Shaping a minibinder against a DUF1579 domain

A methionine projects from a loop of the target, a DUF1579 domain-containing protein from Acidobacteriota, at a site that mixes aromatic and charged side chains. The binder was a helical chain of 64 residues. All structures and binding effects here were computed, and would need confirming by experiment.

Target sequence: MRRLRRTVILTTLCLSGMLWAQNAPVPLDGPKRIFHDDLLEQLAGKWRLSGTIMGRNAEHDVQAEWVLNHQFLRVHEKEIVPAKTDAVPYEAIVMIGYDNASERYVAHWMDVYGGRVSETLGYGRRAQDAVEFVFEYPDGPFRTTFRWLPDKKQWQWLMKTKNASGIWADFGSMTLFPVQ

Starting binder: MTFQEFIDRKLKRRKRKPGDNPNAAIIEIAERLDDEEREELESLLEPSFGGSPIARYLLRFLNS

Predicted complex (target, then binder):
Amino acid sequence: MRRLRRTVILTTLCLSGMLWAQNAPVPLDGPKRIFHDDLLEQLAGKWRLSGTIMGRNAEHDVQAEWVLNHQFLRVHEKEIVPAKTDAVPYEAIVMIGYDNASERYVAHWMDVYGGRVSETLGYGRRAQDAVEFVFEYPDGPFRTTFRWLPDKKQWQWLMKTKNASGIWADFGSMTLFPVQ
Amino acid sequence: MTFQEFIDRKLKRRKRKPGDNPNAAIIEIAERLDDEEREELESLLEPSFGGSPIARYLLRFLNS
């Protein structure tokens, strides 16, 4: 019994070493555990967003920065509007983090319409060069994808809605171009 | 009636082309509404309780 336990411990240590090579050394305590993600590090910075939202041309200023002790990436986007427009420019803050308990990416979406009565929390997963979030709205799921284009050093920001017929439709198709 | 039912009724009357983006079609419908239809759609969108990205975008679009 004790020799089998010692053998299991040594095997566990070997697996722990392999796990150590797979994971950054992160403290297990609360605020000392920070969110490390090599893909999202590429999103930090200033960007010009250009593309379409609901079939209309869209152009936004975007700034992403690590905040709250590197626990969240804050993505701040604001619509660029002509000076003569009397409408409130669209503006959103998207806080991207990671939930270790459920092993999911998390996004908090807040915008100019307020979040008091809307569901603004989405969960997601990382693929190779993308992180995709799903937000559950009363009208159906909303999918948001941040996709890195390493050759161009640009991002795609793609948004889809699912209608009552179960069909995913384009809501937004944008590219983020780097700004100094 | 929900804003989706309002929109769906308008979409059914419109000949759809292959590859049409249904979300872009919603904006085209909203652009062509008369004042009474616009007020009706706004009243269906005004409750932030049904909030969705489409509803939020439409409400901002109608108020622009």

At the start, that methionine, Met54, touched binder residues Asn23, Ile26 and Ile27 from helix 2 and Ile54 and Tyr57 from helix 4. Binder Arg56 and Arg60 formed salt bridges with target Asp111 and Glu79, respectively. Every mutation below was in the binder, and each step began from the best version so far, the working design.

Predicted binding deteriorated after F3Y/I27L/R38K/F61S. Leu27 kept its predecessor's contacts with target Met54 and Arg56, and position 38 lay outside the interface. However, Tyr3 lost touch with target Asp139, and little Ser61 could not cover target Arg56 as phenylalanine had. Either loss may have mattered, and the starting design stayed.

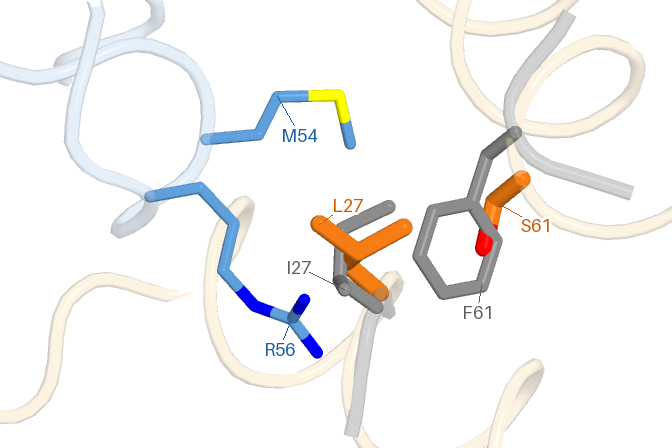
I27L and F61S near target Met54 and Arg56, with old side chains gray, new ones orange and target residues blue. In every panel, a dashed line is a polar contact in that particular model; the text follows the consensus of the predictions, so the two can differ.

Following I54Y/L59Q/F61Q, the modelled complex was far less stable. The binder could no longer be placed reliably. Its Ile54 had nestled among target Met54, Thr161 and Phe171, where tyrosine may be too bulky, while the glutamines replaced two hydrophobic side chains.

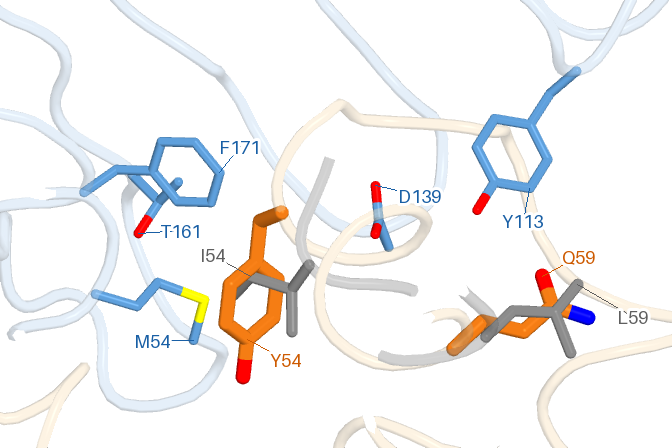
I54Y and L59Q with target Met54, Tyr113, Thr161 and Phe171.

Against the working design, R60F/F61Q was predicted to bind much worse. Again no dependable binding mode emerged. Binder Arg60 had lain against target Tyr90 and Tyr113 while pairing with Glu79. Phenylalanine offers that carboxylate no polar partner, a plausible cost, though Phe61 was lost too.

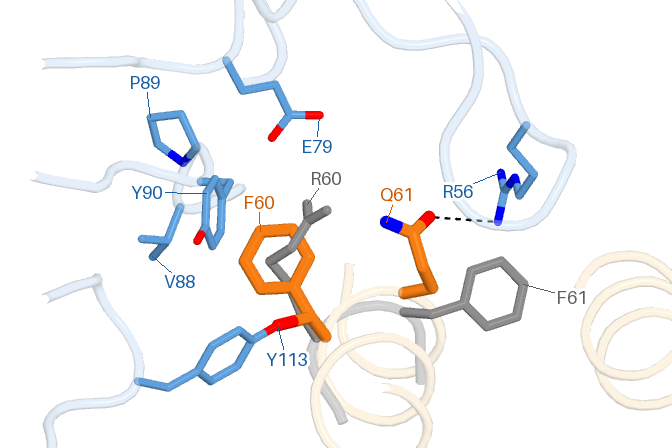
R60F and F61Q with target Arg56, Glu79, Tyr90 and Tyr113.

The P22W/R60V/S64H variant was expected to bind far less strongly. Val60 still met target Tyr113 but reached neither Glu79 nor Tyr90, again suggesting a need for length and polarity. Trp22 only brushed target Ala169, where proline had rested, and His64 found no lasting partner.

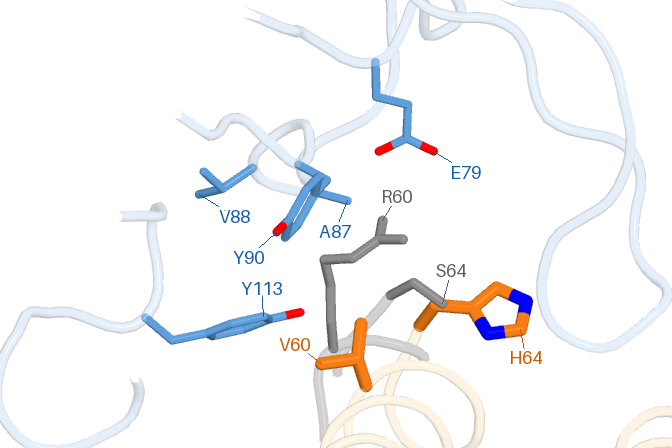
R60V and S64H with target Glu79, Ala87, Tyr90 and Tyr113.

Computed binding fell sharply after G51K/Y57V/R60H. With the binder's placement uncertain, the new contacts could not be read. Its Tyr57 had spanned target Ile53, Met54, Arg56 and Phe171, too much surface for a valine, but the changes at 51 and 60 could not be separated from that loss.

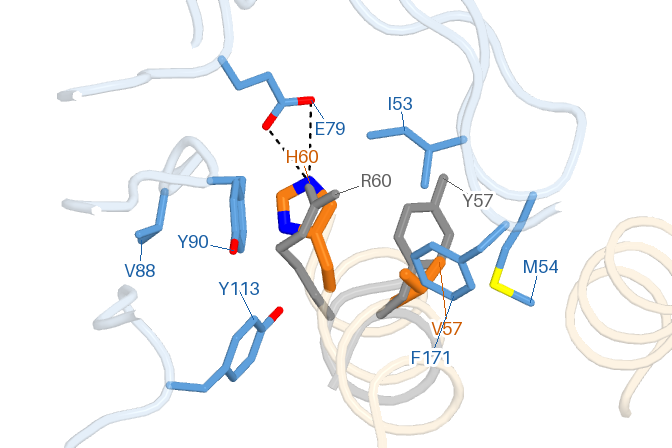
R60H and Y57V with target Ile53, Met54, Glu79, Tyr90 and Phe171.

Following F3Y/I54T, the complex was predicted to be much less stable. No convincing arrangement was found. Threonine is branched like isoleucine but smaller and polar, probably a poor match for target Met54 and Phe171. F3Y, also part of an earlier setback, may have shared the blame.

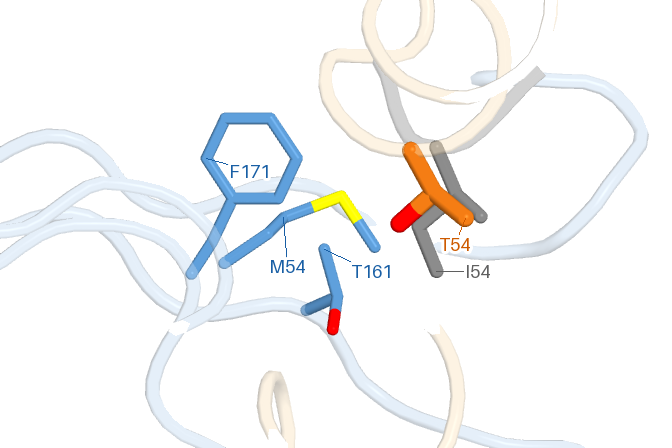
I54T, laid onto the earlier design's pose, with target Met54, Thr161 and Phe171.

The S48A/G51R/S64Q variant was judged better in predicted binding. Gly51 had scarcely reached the target, whereas Arg51 lay against target Pro138 and held Asp139 by a salt bridge and a hydrogen bond between backbones. This probably outweighed the Asp139 contacts that binder Phe3 and Ser52 gave up. Gln64 settled against target Ala87, and Ala48 stayed clear. All three were carried into the working design.

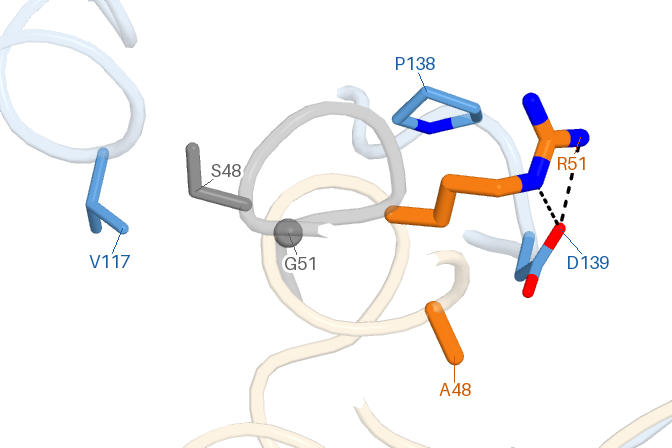
G51R and S48A with target Val117, Pro138 and Asp139.

G19D/I27L/R56K/R60H was expected to bind more strongly still. Lys56 preserved the salt bridge to target Asp111. His60 traded arginine's salt bridge for a hydrogen bond to target Glu79 and leaned on Pro89 and Tyr90, while binder Tyr57 gained a hydrogen bond to Tyr90. Histidine could therefore serve at 60, despite its part in an earlier setback. Leu27 kept the same partners, Asp19 had none, and all four mutations were retained.

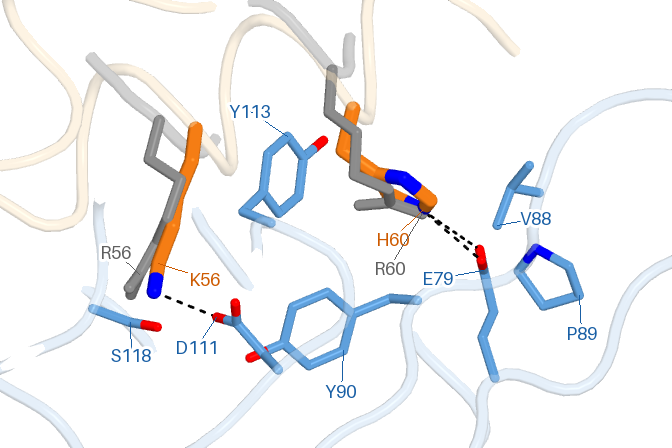
R60H and R56K with target Glu79, Pro89, Tyr90, Asp111 and Tyr113.

Modelled binding weakened after P22K/N23L/F49L. Binder Asn23 had hydrogen-bonded to target Thr161 and the backbone of Asp170. Leucine made only nonpolar contacts, with target Met54 and Phe171, which may have been a poor exchange. Lys22 also let go of target Ala169, and Leu49 shifted from target Tyr113 to Val117. None was kept.

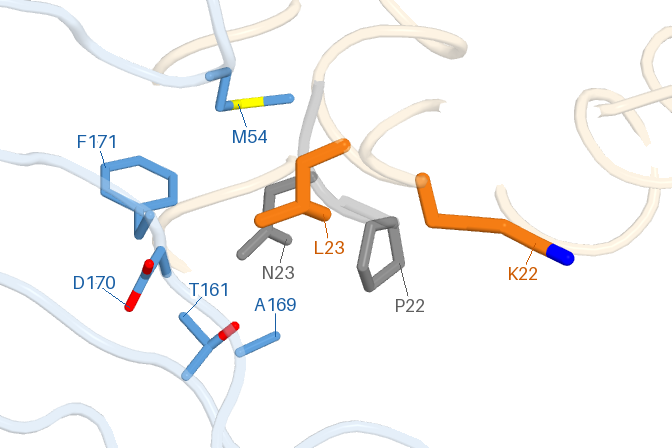
N23L and P22K with target Met54, Thr161, Ala169, Asp170 and Phe171.

Following N23L/I26V/L27R/H60N, the computed complex was far less stable. The binder had no well-defined position. Besides removing its Asn23 hydrogen bonds, these mutations shortened a side chain touching target Met54, put a positive charge near target Arg56, and took away the ring against target Tyr90. Any of these could have hurt.

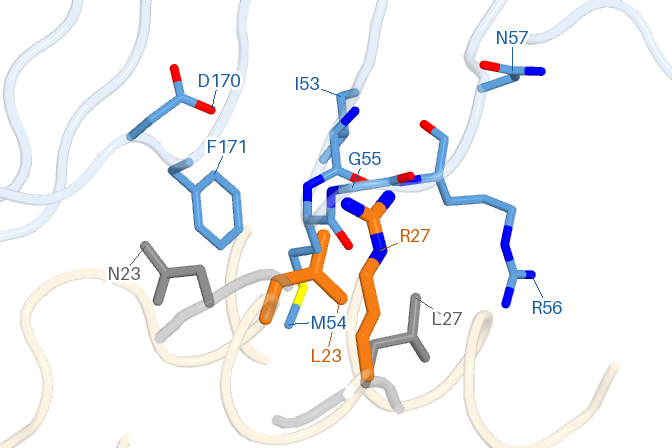
N23L and L27R, laid onto the earlier design's pose, with target Met54, Arg56, Asp170 and Phe171.

Predicted binding of S52E/Y57F was worse than that of the working design. Glu52 made more contact than serine, but brought its negative charge close to target Asp139. Phe57 kept the packing with target Ile53, Tyr90 and Phe171 while losing the hydrogen bond to Tyr90. Repulsion, the missing hydroxyl or both could explain the decline.

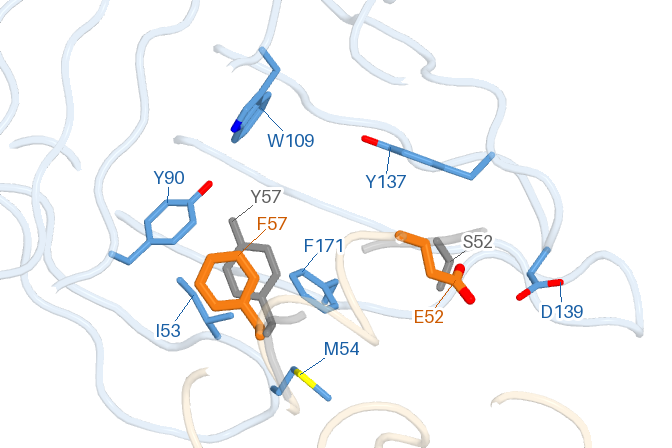
Y57F and S52E with target Ile53, Tyr90, Asp139 and Phe171.

The A30V/F49V variant was predicted to bind more strongly. Val49 met target Tyr113 just as the larger phenylalanine had, and Val30 had no regular target partner. Binder Asn23 and Ile54 regained contact with target Met54, and binder Asn21 hydrogen-bonded to target Asp170, though other contacts lapsed. The benefit may have come from a subtle reseating of the helices. Both valines joined the working design.

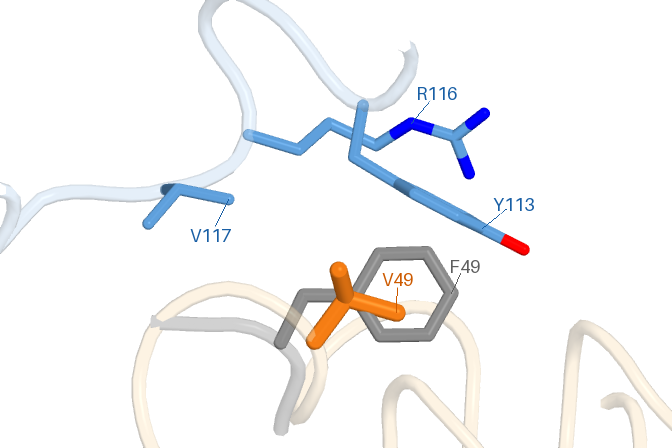
F49V with target Tyr113, Arg116 and Val117.

Computed binding deteriorated greatly after F3M/K56H/Y57L. His56 offered target Asp111 a hydrogen bond in place of a salt bridge. Leu57 still touched target Ile53, Met54 and Phe171, but binder Asn23 and Ile54 slipped off Met54. Met3 lost only a marginal contact. Losing the charge and the aromatic ring together probably loosened the interface, so the working design stood.

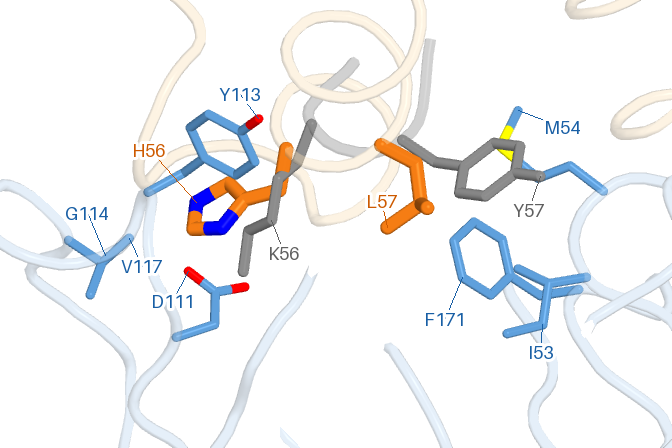
K56H and Y57L with target Ile53, Met54, Asp111, Tyr113 and Phe171.

Following E42R/L44H/P47K, the modelled complex was about equally stable. These helix 3 positions had no consistent target contact before or after, which presumably explains why such different chemistry mattered so little. They were not adopted.

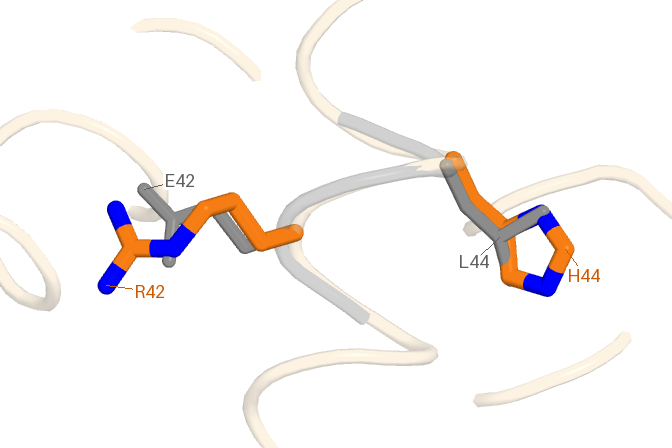
E42R and L44H, with no target residue close enough to be drawn.

Q4K/R14M/E42R was judged roughly equivalent in predicted binding. Lys4 gained a salt bridge to target Asp139, while positions 14 and 42 remained outside the interface. The contacts did not explain why the new ion pair brought no clear benefit, and the working design was unchanged.

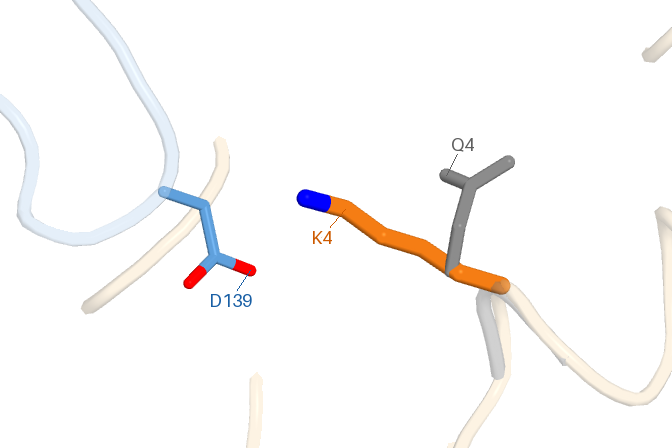
Q4K with target Asp139.

The best design overall thus carried G19D/I27L/A30V/S48A/F49V/G51R/R56K/R60H/S64Q. It was predicted to bind far better than the start, with a confidently modelled interface.

Final binder: MTFQEFIDRKLKRRKRKPDDNPNAAILEIVERLDDEEREELESLLEPAVGRSPIAKYLLHFLNQ

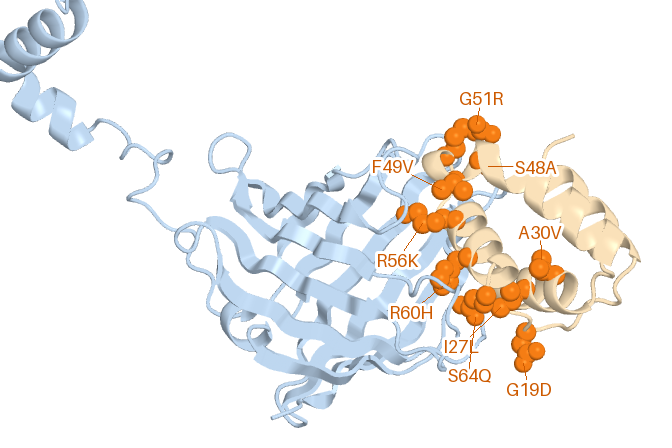
The whole final complex, target pale blue and binder pale orange, with side chains that differ from the start as orange spheres.

Since mutations always came in groups, the preferences at single positions remain inferences. The predictions favor a hydrophobic center around target Met54 and Phe171, supplied by binder Ile26, Leu27, Ile54 and Tyr57, with binder Pro53 against target Tyr137 and Phe142, and binder Phe61 against target Arg56. Around it they favor matched polar groups on the binder: asparagine at 23 for target Thr161 and Asp170, lysine or arginine at 56 for target Asp111, histidine or arginine at 60 for target Glu79 and Tyr90, and arginine at 51 beside target Pro138 and Asp139. Valine sufficed at 49 against target Tyr113.

They argue against a bulky or polar residue at binder position 54, a smaller one at 57, a polar one at 61, purely hydrophobic side chains at 23 or 60, and like charges placed near target Asp139 or Arg56.